Engineer: A cysteine in a short loop between two strands stands out at this site on coenzyme PQQ synthesis protein D (PqqD). The binder is an antibody Fv.

The target sequence is: MKIKKGFVLRQVCGENVIVGEGLGAINFGKMLALNETAAWLWQQAVAMDGFTIDTLAQKLCDEYEVSVDEAKTDVAAILDEWQNVGVVE

The starting design is: VH: QVQLVQSGAEVKKPGASVKVSCKASGYLSILMVIHWVRQAPGQGLEWVGWIFLYFPKEFYAQKFRGRVTMTRDTSISTAYMELSRLRSDDTAVYYCARDLEVGIDVVDALDPWGRGTLVTVSS VL: QAVLTQPPSVSGAPGQRVTISCTGSSSKIIADSDVHWYQQLPGTAPKLLIYENNKRPSGVPDRFSGSKSGTSASLAITGLQAEDEADYYCQSRDSSTKEFVFGGGTQLTVL

Analyst: The structures and binding effects here, however plausible, are computed rather than measured. HC and LC mark the binder's heavy and light chains, each numbered sequentially. That cysteine, target Cys13, starts out surrounded by HC Val33, HC Trp50, LC Arg93 and LC Phe100.

Engineer: With that design as the reference, what does proline in place of HC Ile104, in CDR-H3, do?

Analyst: It ranks better and becomes the reference. Isoleucine rests against target Arg10 and hydrogen-bonds to it through the backbone; proline keeps only the bond. The contacts don't explain the gain, though proline may usefully stiffen the loop.

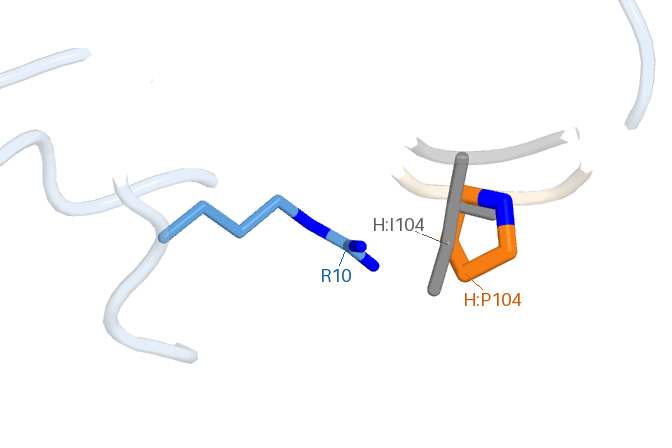
Proline in place of HC Ile104 near target Arg10, with the old side chain gray, the new one orange and target residues blue. Each close-up shows one of several predicted models, with close polar atoms joined by dashes; only those that persist from model to model count as bonds in the text.

Engineer: And leucine in place of LC Arg93, in CDR-L3?

Analyst: Predicted binding is weaker, so arginine stays. It lies against target Cys13, whereas leucine only grazes Cys13 and Gly14. HC Asp108 gains a hydrogen bond to the cysteine's backbone, but LC Lys98 loses its hydrogen bond to target Gly14 and its salt bridge to Glu15, and HC Ile30 leaves target Met31. Arginine may help position its neighbours.

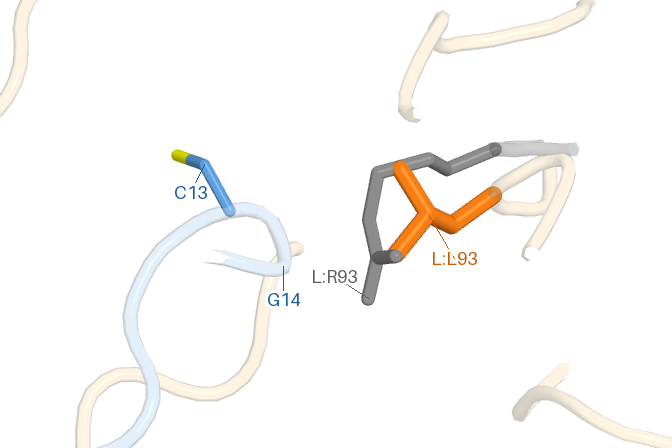
Leucine in place of LC Arg93, with target Cys13 and Gly14.

Engineer: What about asparagine in place of HC Asp108, in CDR-H3?

Analyst: It scores far below the reference and is dropped. Aspartate only brushes target Cys13, yet with asparagine no reliable bound arrangement emerges. The two are similar in shape, so the charge may matter, perhaps in organizing the binder's loops.

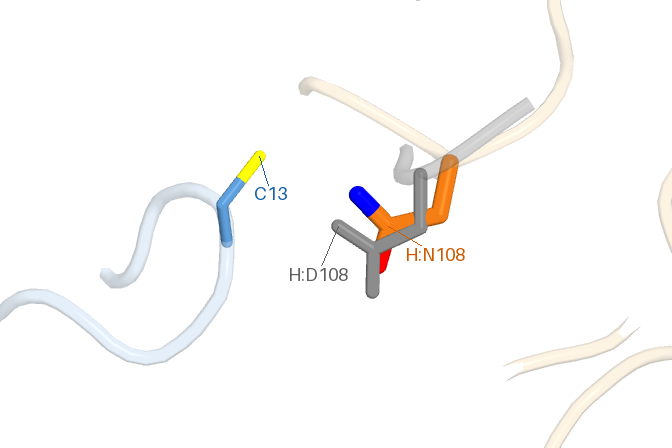
Asparagine in place of HC Asp108, with target Cys13.

Engineer: The next step combines tyrosine in place of HC Phe55 in CDR-H2 with asparagine in place of HC Asp99 and glutamate in place of HC Asp105 in CDR-H3. How does it fare?

Analyst: It is predicted to stabilize the complex, and all three replacements enter the reference. Tyrosine keeps phenylalanine's contacts with target Met31 and Ala33, adds Leu32, and hydrogen-bonds to the Ala33 backbone. Glutamate, one carbon longer than aspartate, turns a marginal contact with target Arg10 into a salt bridge. HC position 99 hardly meets target Cys13 before or after. Either new polar bond could help, but the credit can't be separated. In this model, HC Pro104 rests against target Arg10.

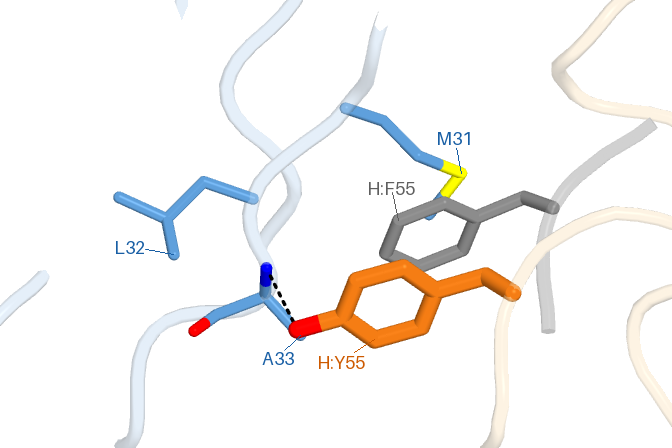
Tyrosine in place of HC Phe55, with target Met31, Leu32 and Ala33.

Engineer: What happens with proline in place of HC Tyr55?

Analyst: The design ranks far worse, and tyrosine stays. Proline retains target Met31 but loses Leu32, Ala33 and the hydrogen bond. It lacks tyrosine's reach and may also distort the loop. Elsewhere, HC Leu31 picks up target Val12, and HC Pro104 trades packing for a backbone hydrogen bond to target Arg10.

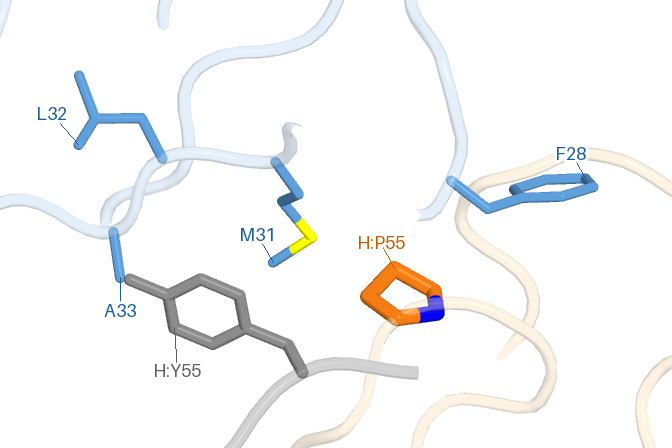
Proline in place of HC Tyr55, with target Phe28, Met31, Leu32 and Ala33.

Engineer: How about histidine in place of HC Tyr55, alanine in place of HC Asn99 and, in CDR-L1, glutamate in place of LC Asp34?

Analyst: Together they are predicted to be damaging, so none is kept. Histidine holds only target Met31, giving up Leu32 and Ala33 along with the hydrogen bond. Alanine loses a faint contact with target Cys13, and LC position 34 has no lasting target contact either way. The smaller ring is a likely cause, though it isn't isolated.

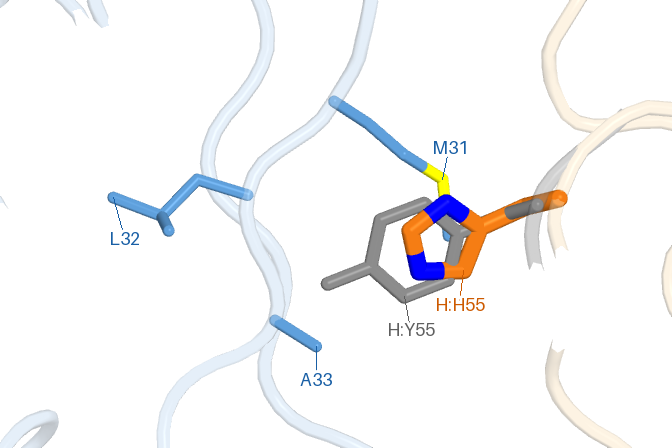
Histidine in place of HC Tyr55, with target Met31, Leu32 and Ala33.

Engineer: Take aspartate in place of HC Leu31 and alanine in place of HC Val33, both in CDR-H1, plus leucine in place of HC Pro104.

Analyst: That scores below the reference, which stands. Where HC Leu31 meets just target Met31, aspartate adds Val12, Val19 and a salt bridge to Arg10. However, alanine nearly loses valine's contact with target Cys13, and HC Leu104 replaces proline's packing on target Arg10 with a backbone hydrogen bond. A charge among hydrophobic residues, a looser fit at the cysteine or a more flexible loop could each outweigh the added contacts.

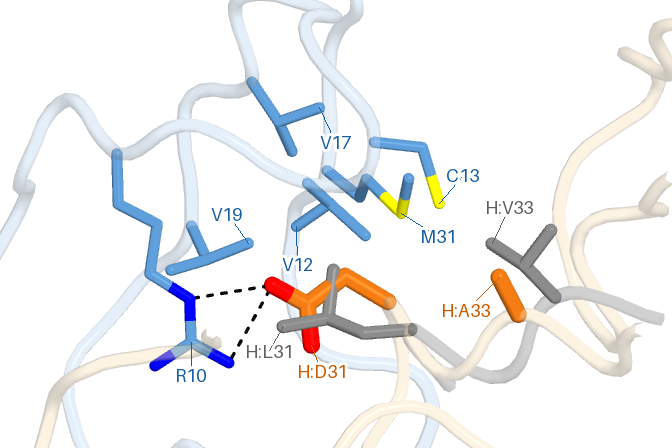
Aspartate in place of HC Leu31 and alanine in place of HC Val33, with target Arg10, Val12, Cys13, Val17, Val19 and Met31.

Engineer: And tryptophan in place of HC Tyr55?

Analyst: Predicted binding is weaker, so tyrosine remains. The larger ring keeps target Met31 but loses Leu32, Ala33 and the hydrogen bond, suggesting that aromatic bulk can't substitute for tyrosine's shape and hydroxyl. LC Lys98 also loses a salt bridge to target Glu36, although HC Leu31 gains target Arg10 and Val12, and the HC Pro104 backbone bonds to that arginine.

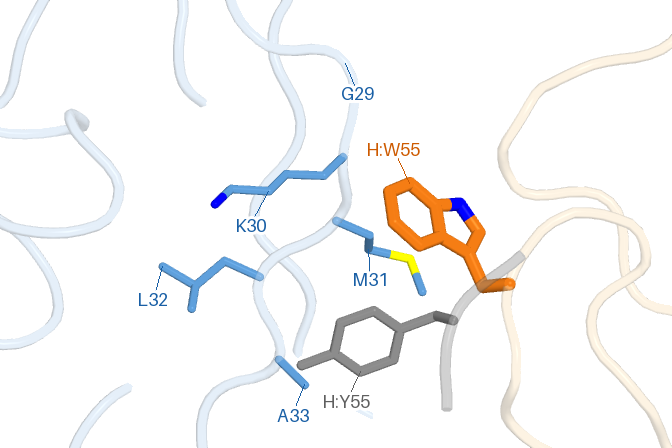
Tryptophan in place of HC Tyr55, with target Gly29 through Ala33.

Engineer: What comes of valine in place of HC Leu31, proline in place of HC Tyr55 and aspartate in place of HC Asn99?

Analyst: They are predicted to destabilize the complex greatly and are discarded. The old residues cover target Met31 through Ala33 and skim Cys13, but the variant can't be placed confidently enough to compare contacts. This proline ranks far worse alone, which makes it the leading suspect.

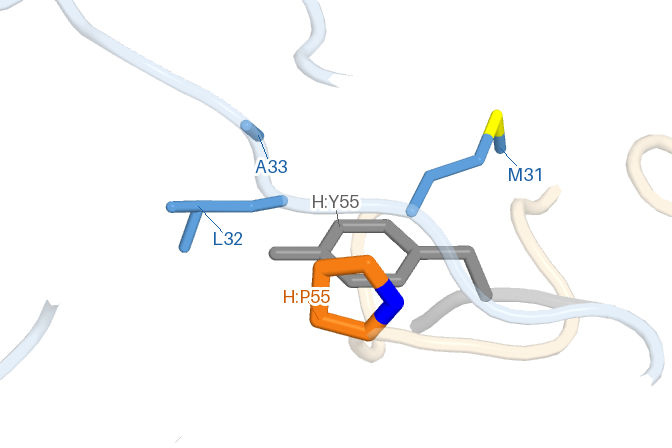
Proline in place of HC Tyr55, with target Met31, Leu32 and Ala33.

Engineer: Then consider leucine in place of HC Ile30 in CDR-H1, valine in place of HC Asn99 and glutamine in place of HC Pro104.

Analyst: This step ranks far worse, leaving the reference unchanged. HC position 30 shifts from target Val19 and Lys30 to Gly29 and Lys30. Valine sits closer against target Cys13, and glutamine hydrogen-bonds to Arg10 instead of packing there. HC Asp108 gains a bond to the cysteine's backbone, while HC Leu31 leaves target Met31 and LC Lys98 stops packing against target Gly14. Lost packing may contribute, but no single replacement can be blamed.

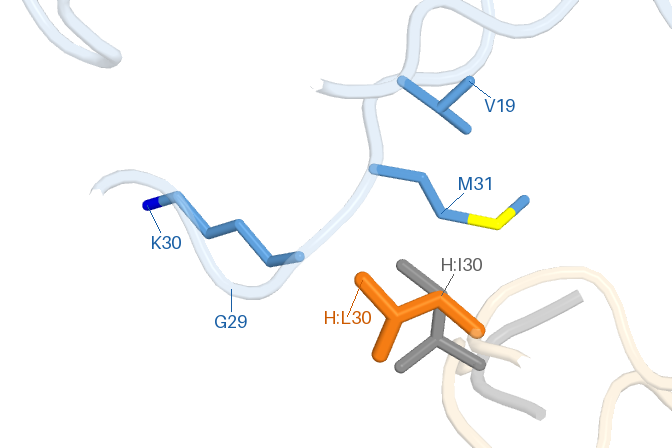
Leucine in place of HC Ile30, with target Val19, Gly29, Lys30 and Met31.

Engineer: What does tyrosine in place of LC Phe100, in CDR-L3, do?

Analyst: It is predicted to be tolerated, ranking about level, and the reference keeps phenylalanine. Either ring lies against target Cys13, and the added hydroxyl finds no evident partner on the target.

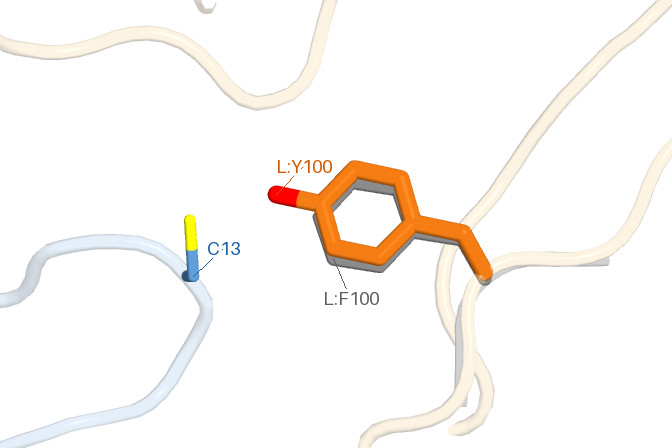
Tyrosine in place of LC Phe100, with target Cys13.

Engineer: And leucine in place of HC Asp108?

Analyst: It scores far below the reference, so aspartate stays. Leucine makes fuller contact with target Cys13, and HC Phe52 gains target Glu15. But LC Arg93 loses the cysteine, and HC Tyr55 loses target Leu32 and its bond to Ala33. Since asparagine also fares badly, the carboxylate plausibly supports the shape of the binding surface.

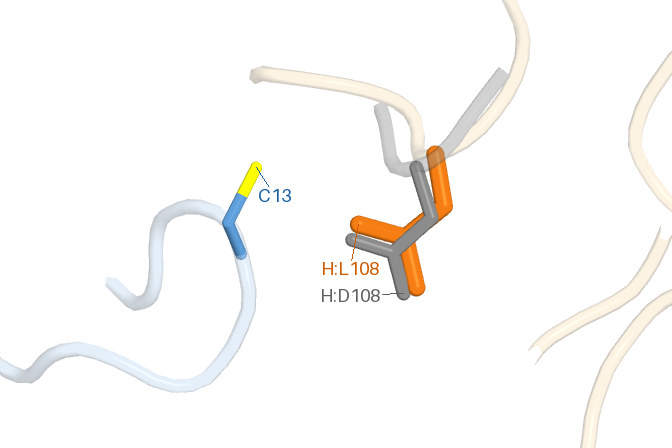
Leucine in place of HC Asp108, with target Cys13.

Engineer: How about phenylalanine in place of HC Tyr55, arginine in place of its CDR-H2 neighbour HC Lys57, and glycine in place of HC Pro104?

Analyst: The combination is predicted to be damaging and isn't carried forward. Arginine preserves lysine's packing and salt bridge with target Glu15. Phenylalanine gives up target Leu32 and the Ala33 hydrogen bond, and glycine scarcely reaches Arg10. Those losses seem likelier causes than the exchange of positive residues.

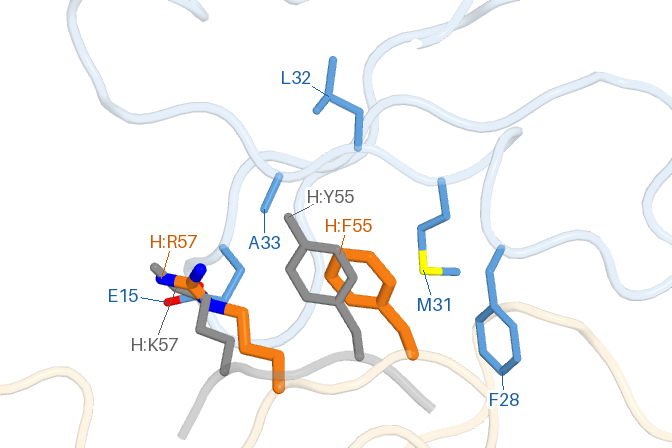
Phenylalanine in place of HC Tyr55 and arginine in place of HC Lys57, with target Glu15, Phe28, Met31, Leu32 and Ala33.

Engineer: What about glycine in place of LC Arg93?

Analyst: It ranks worse, and arginine is retained. Removing the side chain ends the contact with target Cys13, and LC Lys98 loses both its packing and its hydrogen bond at target Gly14. As with leucine here, HC Asp108 gains a bond to the cysteine's backbone, which apparently doesn't compensate.

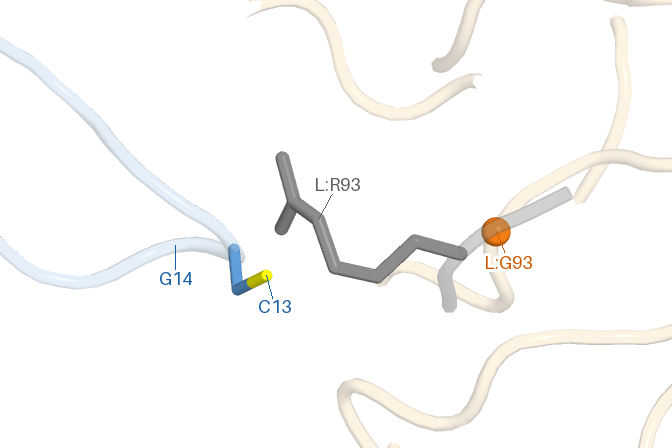
Glycine in place of LC Arg93, with target Cys13 and Gly14.

Engineer: And tryptophan in place of HC Leu31?

Analyst: Predicted binding is weaker, so leucine stays. Contact moves from target Met31 to Val19; perhaps the bulky ring can't fit where leucine does.

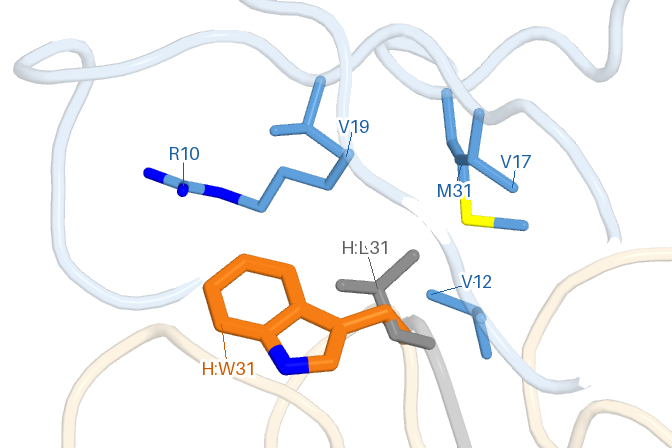
Tryptophan in place of HC Leu31, with target Arg10, Val12, Val17, Val19 and Met31.

Engineer: Which design is best overall?

Analyst: The reference from the fourth step, carrying HC Tyr55, Asn99, Pro104 and Glu105. It ranks far better than the start, with moderate confidence in its predicted interface.

Its sequence is: VH: QVQLVQSGAEVKKPGASVKVSCKASGYLSILMVIHWVRQAPGQGLEWVGWIFLYYPKEFYAQKFRGRVTMTRDTSISTAYMELSRLRSDDTAVYYCARNLEVGPEVVDALDPWGRGTLVTVSS VL: QAVLTQPPSVSGAPGQRVTISCTGSSSKIIADSDVHWYQQLPGTAPKLLIYENNKRPSGVPDRFSGSKSGTSASLAITGLQAEDEADYYCQSRDSSTKEFVFGGGTQLTVL

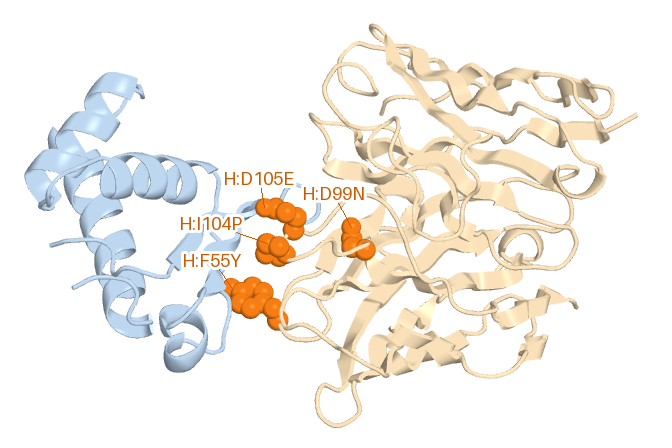
The whole final complex, with the target pale blue, the binder pale orange and side chains that differ from the start as orange spheres.

Engineer: So what does this target want from a binder?

Analyst: The predictions favor enclosing target Cys13 with HC Val33, HC Trp50, LC Arg93 and either phenylalanine or tyrosine at LC position 100. Along target Met31 to Ala33 they favor HC Tyr55, offering both a ring and a hydrogen bond. Hydrophobic HC Ile30, Leu31, Phe52 and Val106 cover target Val12, Val19 and Met31. The best model also pairs charges: HC Glu105, beside the favored HC Pro104, meets target Arg10, while HC Lys57 and LC Lys98 meet target Glu15, with the LC lysine also reaching target Glu36.

They argue against neutralizing HC Asp108, shortening LC Arg93, putting tryptophan at HC position 31, or putting proline or tryptophan at HC position 55. Extra contacts alone are a poor guide here, since a residue that hardly meets the target can be among the costliest to replace.